# Side-chain substitutions in a minibinder against nucleoside 2-deoxyribosyltransferase

The target was nucleoside 2-deoxyribosyltransferase from a Lachnospiraceae bacterium: MKIYLAGSCGSDKRTIMQCIAKHLRKLGHEVYCPFELKIENAWDYPQEVWAQMVFNADLKALNEADLMVMITPGRVSTAGTNWEQGYAYARCKPIIVFQYTREAVSLMTYCGCTNFYNMDCGDVDNSPEGLAARIALLVKHCLSTDTVKMPTSLVLT

The starting design was a 66-residue minibinder: QKASEELRRFQEELASLESIDDKADFMAEFTVYVLSGGHSDMSPEEQREFRRAVFKEETKYLDELP

Structure prediction before any mutation:
């Protein structure tokens, strides 16, 4: 499948996102990662031109995607990630959300998806690799089963 | 009916499944079960220990995926 992989681009979060993309590709998916986008001579462009190039590339990939996979910390998501979720929802694309913390989640994120999973188990030591492998496993399972929205504490906050 | 017994049953069923796809489906379903807190007979401490052990076991098989 063609997968649009959305999420925050922090240093630690980038490592998790890279691991997720690796595992999804290993399972045979074509994965678009906004943080892997390379623009030749990016330093030569005015910011406005560079931003438009990035937006156009991301939107094209999102239009072509069969599935959006969204990684969120919960309470604090980037504006870009939330915008991408809204767009995918309006385009009737399946949206699988993985929250990797126990923080409260926006009702728009929770209600605006097909499947919702909370990956934070408290005291479990989740390496980026281990977390990514389990996320890729759940994506594989979602493609063959009914929709799942975990009735977690996310609804109660 | 403790963490050890349920972990043994998980390991035995996982080992009995023939295909890697069947193992992956079982692990995914069990991961959802564990994350949802569906193991109600355990104390909170037992639940944490159980989750840790299950995820450790799953990691072994995840390395076997193609």

The site comprised a target helix bearing Ala133, Arg134, Leu137, Lys140 and His141, a loop bearing Cys121, Asp123 and Val124, and Lys26 on another helix. The binder met it mainly with its second and third helices. All structures and outcomes here were predicted by computation, and none was measured.

Each variant was made from, and compared with, the best design so far, called the incumbent. Substituted residues always belong to the binder, and the residues they touch belong to the target.

## 1. Phe55 to Arg

Phe55, on helix 3, lay against Cys121, Val124 and Arg134. With Arg in its place, the binder was predicted to bind less readily, and the starting design stayed. No reliable complex emerged. A positive charge probably suited neither the nonpolar loop residues nor the target's own arginine.

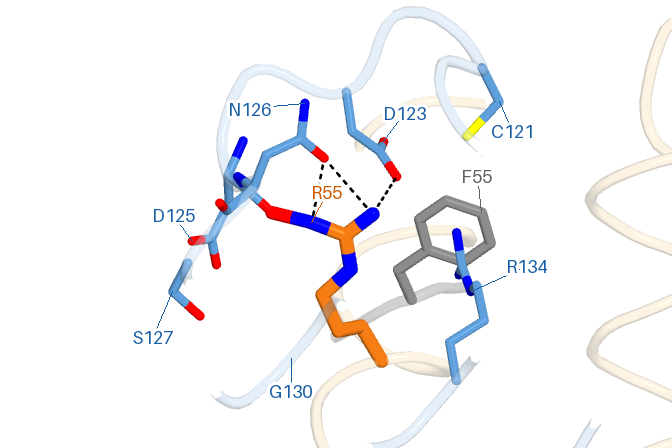
Phe55 to Arg near target Cys121, Val124 and Arg134, with the old side chain gray, the new one orange and the target's residues blue. Here and below, any dashes link polar atoms that lie close in one sampled model; the text counts only contacts that most of the models share.

## 2. Arg51 to Phe

Arg51, on helix 3, hydrogen-bonded to the backbone of Cys121 and packed against Cys121 and Val124. After the change to Phe, the binder showed a predicted gain in affinity and became the incumbent. Phe51 touched only Val124, while binder Leu35 lost Cys121 and binder Arg48 lost its packing and salt bridge with Asp123. These losses did not explain the gain, though a nonpolar ring may have been easier to place beside Val124 than a charge.

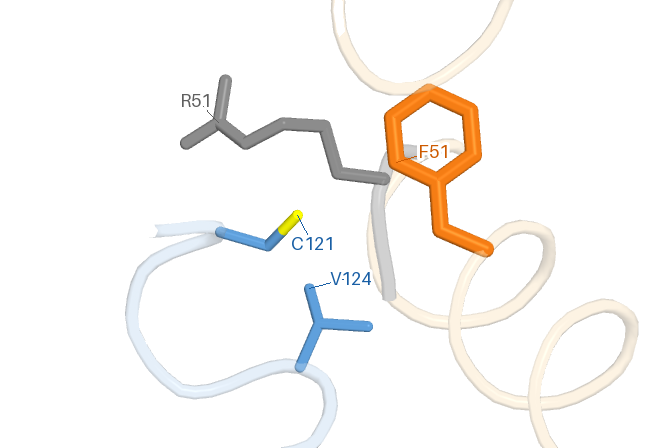
Arg51 to Phe beside target Cys121 and Val124.

## 3. Leu62 to Val

Leu62, on helix 3, packed against His23, Leu27, Ala133 and Leu137, and its backbone hydrogen-bonded to Lys26. Versus the incumbent, the Val variant was predicted to be the weaker binder and was dropped. Val62 kept all but Leu27. Binder Tyr61 gained Leu137 and binder Leu65 gained Leu27, but binder Ala28 lost Leu137 and binder Asp25 lost its salt bridge with Lys140. The shorter side chain probably filled the space between the target helices less well.

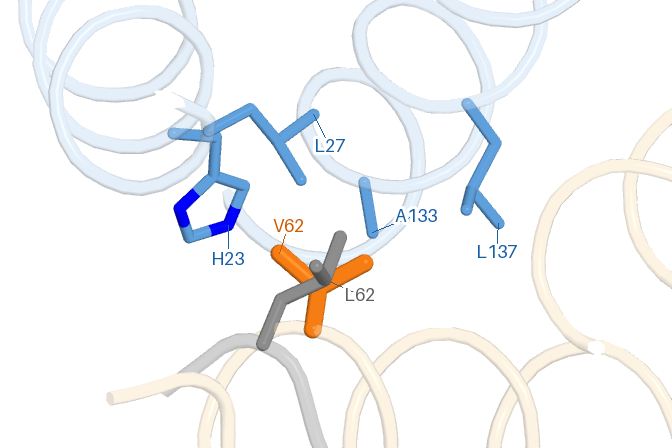
Leu62 to Val among target His23, Leu27, Ala133 and Leu137.

## 4. Met27 to Leu, Phe55 to Trp and Glu58 to Ala

Met27 on helix 2 and Glu58 on helix 3 both rested on Leu137, while Phe55 touched Cys121, Val124 and Arg134. Carrying Leu, Trp and Ala at 27, 55 and 58, the binder was expected to be much weaker than the incumbent, which remained. Its placement was uncertain. Trp may have been too bulky, or Leu137 too poorly covered, but the effects could not be separated.

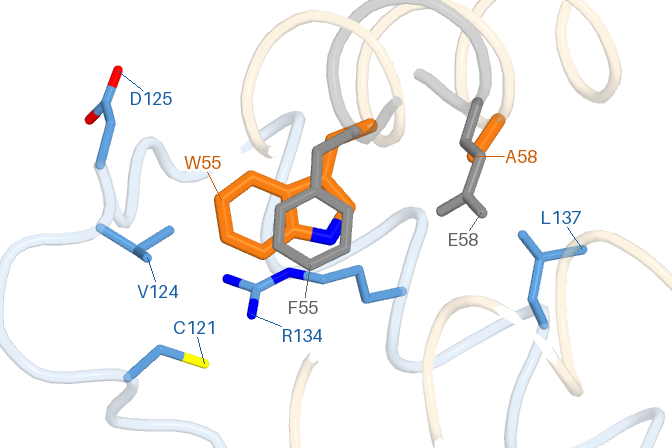
Phe55 to Trp and Glu58 to Ala, with target Cys121, Val124, Arg134 and Leu137.

## 5. Phe55 to Leu

Leu replaced the ring that contacted Cys121, Val124 and Arg134. The variant's computed affinity decreased sharply, and Phe55 stayed. No dependable binding arrangement was found. Since Leu is also hydrophobic, the position seemed to need the size or flat shape of Phe as well.

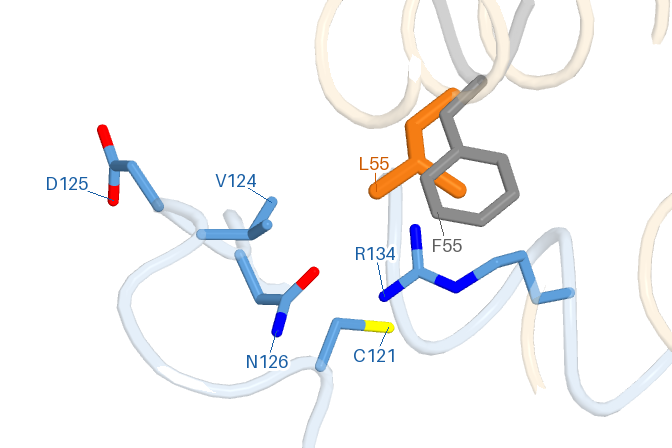
Phe55 to Leu near target Cys121, Val124 and Arg134.

## 6. Ala24 to Leu, Val32 to His and Asp63 to Ala

On helix 2, Ala24 touched Lys140 and Val32 touched His141; on helix 3, the backbone of Asp63 hydrogen-bonded to Lys26. With Leu24, His32 and Ala63, the binder was predicted to bind far more readily, and all three were carried forward.

Leu24 kept Lys140 and also reached target Leu27. His32 kept His141 and added packing and a hydrogen bond with Tyr117. Ala63 retained the backbone bond, which needs no particular side chain. Binder Leu35 lost Met150, and binder Leu65 stopped packing on Lys26. The longer reach of helix 2 plausibly helped, but no substitution was tested alone.

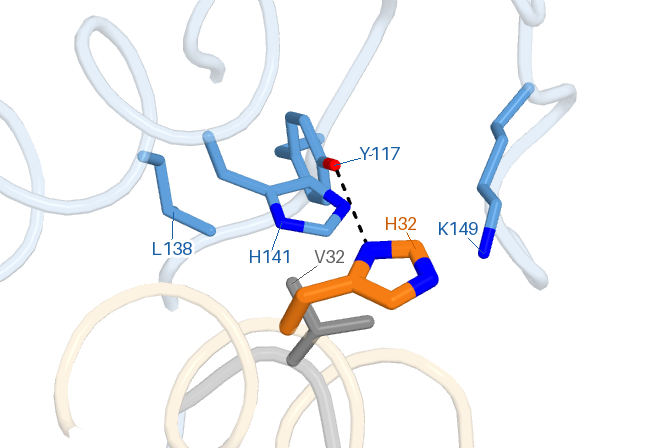
Val32 to His beside target Tyr117, Leu138 and His141.

## 7. Phe55 to Leu in the new incumbent

Phe55 still packed against Cys121, Val124 and Arg134 in this background. After the change to Leu, the model showed a large loss in affinity, and the incumbent stood. Leu55 held Val124 and Arg134 but not Cys121, and binder Arg48 lost Val124. The smaller side chain apparently could not span the gap between the target's loop and helix.

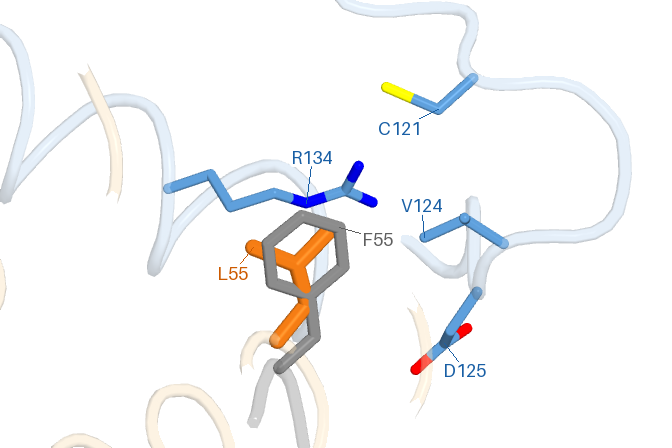
Phe55 to Leu, with target Cys121, Val124, Asp125 and Arg134.

## 8. Glu58 to Asn

Glu58 lay against Leu137. Versus the incumbent, the Asn variant was predicted to be much the weaker binder and was discarded. It could not be positioned with confidence. Asn is shorter and may have lost the cover that the methylene groups of Glu gave Leu137; losing negative charge near target Arg134 could also have mattered.

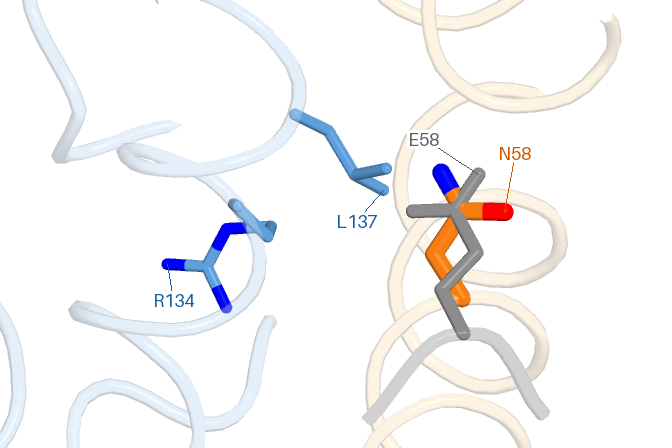
Glu58 to Asn near target Arg134 and Leu137.

## 9. Glu29 to Lys, Arg52 to Met and Leu62 to Arg

Glu29 on helix 2 grazed His141, and Arg52 on helix 3 touched Val124. Leu62 packed against His23, Ala133 and Leu137, with its backbone bonded to Lys26. Carrying Lys29, Met52 and Arg62, the binder was expected to be far weaker, so the incumbent remained. No trustworthy complex was obtained. A charge in the largely nonpolar space around position 62 was one possible cause, though it was not isolated.

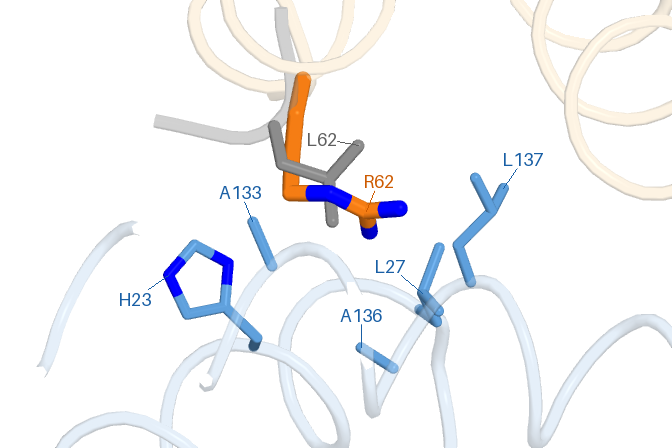
Leu62 to Arg among target His23, Leu27, Ala133 and Leu137.

## 10. Arg48 to Lys

In the incumbent, Arg48 on helix 3 formed a salt bridge with Asp123 and packed against Val124. The Lys variant's predicted affinity was roughly maintained, and Arg48 stayed. Lys made the same contacts, suggesting that either long, positively charged side chain could serve.

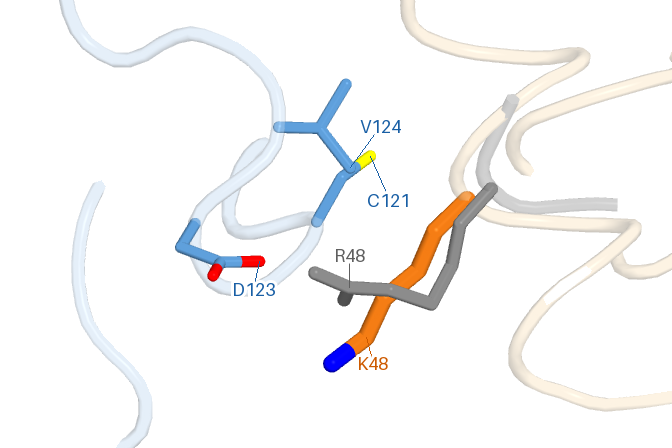
Arg48 to Lys beside target Asp123 and Val124.

## 11. Glu6 to Ala, Asp21 to Glu and Phe26 to Leu

Glu6 on helix 1 and Phe26 on helix 2 made no consistent contact with the target, while Asp21 on helix 2 formed a salt bridge with Lys140. With Ala6, Glu21 and Leu26, the binder was modelled as binding less readily and was not kept. Glu21 preserved the salt bridge and the others stayed off the interface, so the contacts did not explain the decline.

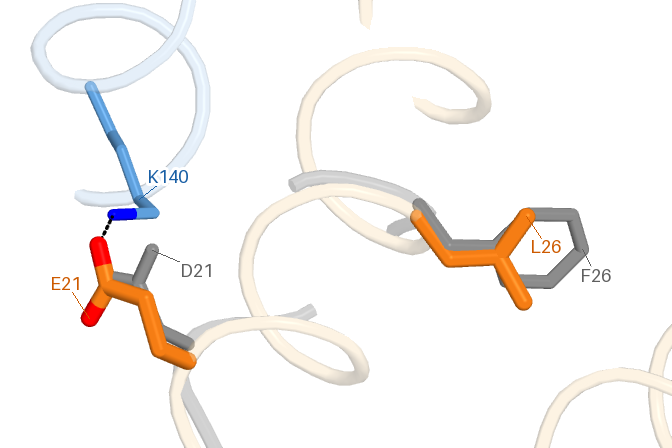
Asp21 to Glu and Phe26 to Leu, with target Lys140.

## 12. Phe55 to Val

Val took the place of the ring lying against Cys121, Val124 and Arg134. After this substitution, the binder showed a large computed loss in affinity, and Phe55 was retained. Like Leu, Val missed Cys121, and binder Arg48 again lost Val124. Binder Phe51 picked up Cys121, but that apparently could not make up for the missing ring.

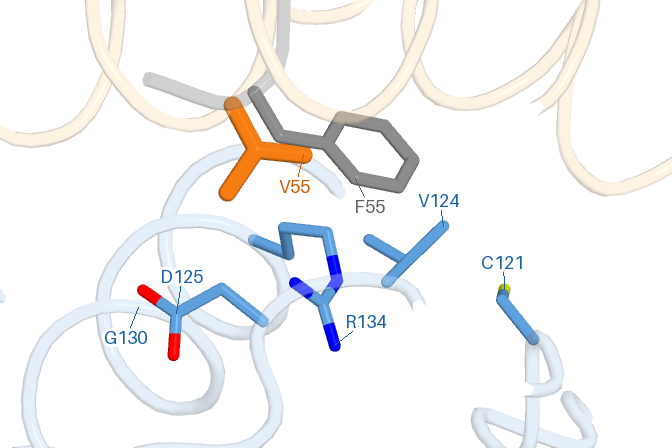
Phe55 to Val near target Cys121, Val124 and Arg134.

## 13. Asp21 to Glu, Phe51 to Gln and Leu62 to Arg

Asp21 paired with Lys140, Phe51 only brushed Val124, and Leu62 contacted His23, Lys26, Ala133 and Leu137. Versus the incumbent, the variant with Glu21, Gln51 and Arg62 was predicted to bind far more weakly and was rejected. Its position on the target was unresolved. Sharing Arg62 with variant 9 added to the suspicion of that charge without establishing it as the cause.

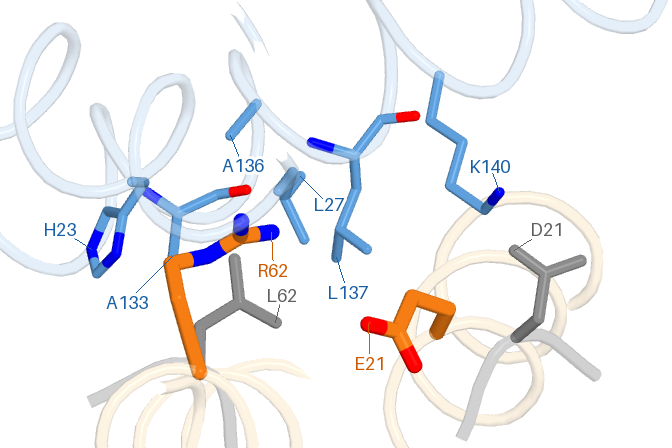
Leu62 to Arg and Asp21 to Glu, laid onto the earlier design's pose, with target His23, Ala133, Leu137 and Lys140.

## 14. Arg48 to His, Leu62 to Val and Leu65 to Tyr

Arg48 paired with Asp123 and touched Val124, and Leu62 packed against His23, Ala133 and Leu137. The backbones of Leu62 and of Leu65, in the terminal loop, hydrogen-bonded to Lys26. Carrying His48, Val62 and Tyr65, the binder was expected to be much weaker, and the incumbent held.

His48 touched both partners but made no salt bridge. Val62 kept its packing and Tyr65 lay against Lys26 and Leu27, but both backbone bonds disappeared. Binder Asp21 lost its salt bridge with Lys140, while binder Asp25 gained packing there. The polar losses probably outweighed the new packing, though each substitution's share was unknown.

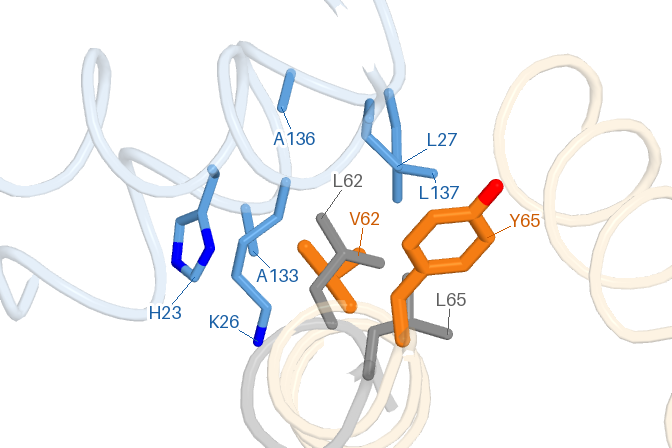
Leu62 to Val and Leu65 to Tyr, with target His23, Lys26, Leu27 and Leu137.

## 15. Leu62 to Met

Met replaced the Leu that packed against His23, Ala133 and Leu137 and bonded through its backbone to Lys26. The variant's computed affinity was about unchanged, so Leu62 stayed. Met62 kept everything except His23. A flexible nonpolar chain of similar volume seemed able to fill the space where Val had fallen short.

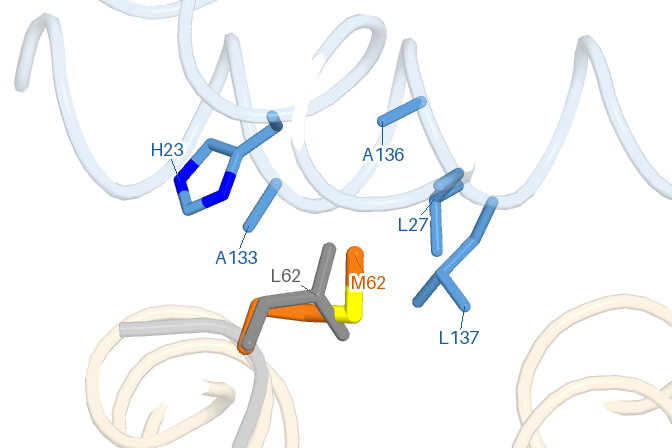
Leu62 to Met among target His23, Ala133 and Leu137.

## 16. Arg48 to Lys, Phe55 to Leu and Glu58 to Asn

Arg48 engaged Asp123 and Val124, Phe55 contacted Cys121, Val124 and Arg134, and Glu58 touched Leu137. With Lys48, Leu55 and Asn58, the binder was predicted to bind far less readily and was not adopted. No reliable complex emerged. Leu55 and Asn58 were the likely causes, since each had been very costly alone whereas Lys48 had been neutral.

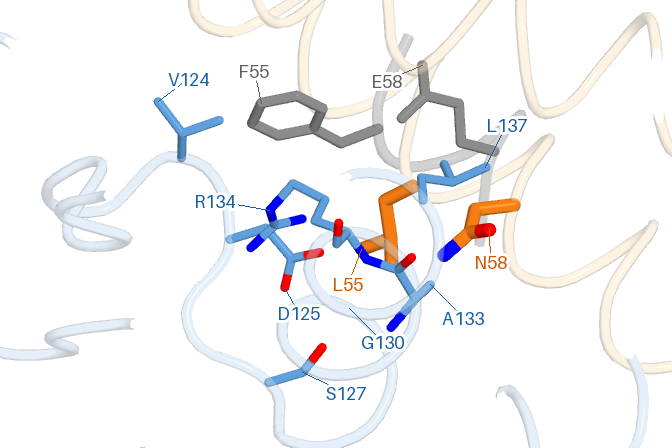
Phe55 to Leu and Glu58 to Asn, laid onto the earlier design's pose, with target Val124, Arg134 and Leu137.

## What the target wanted from a binder

The best design was variant 6, carrying Leu24, His32, Phe51 and Ala63: QKASEELRRFQEELASLESIDDKLDFMAEFTHYVLSGGHSDMSPEEQREFFRAVFKEETKYLAELP

Its modelled interface was confident, and it was predicted to bind far better than the starting design.

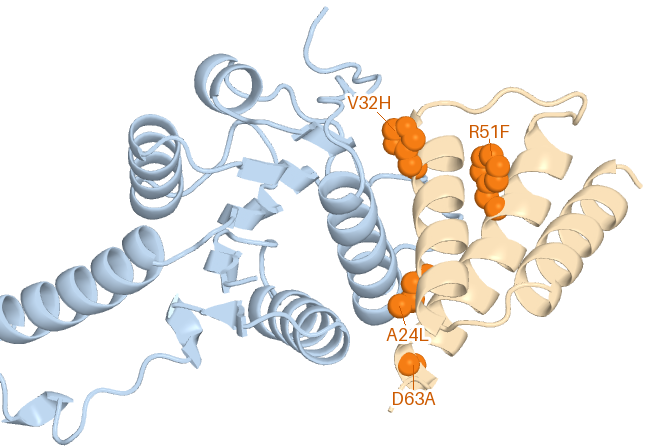
The final complex, with the target pale blue, the binder pale orange and the side chains that differ from the start as orange spheres.

The predictions favored a core on binder helix 3: Phe55 spanning target Cys121, Val124 and Arg134, Glu58 against Leu137, and a long nonpolar side chain at 62, Leu or Met, against Ala133 and Leu137. They preferred Phe to Arg at 51. On helix 2, they favored Leu24 reaching target Leu27 and His32 bonding to Tyr117, although these were tested only together and with Ala63.

Around this core, the favored design placed Asp21 and Asp25 against target Lys140, offered Arg48 to Asp123, where Lys served equally, and made backbone hydrogen bonds to Lys26 near its C terminus. The predictions argued against a smaller or charged residue at 55, Asn at 58 and Val at 62. They also disfavored Trp55, His48 and Arg62, with less certainty because those appeared only in combinations.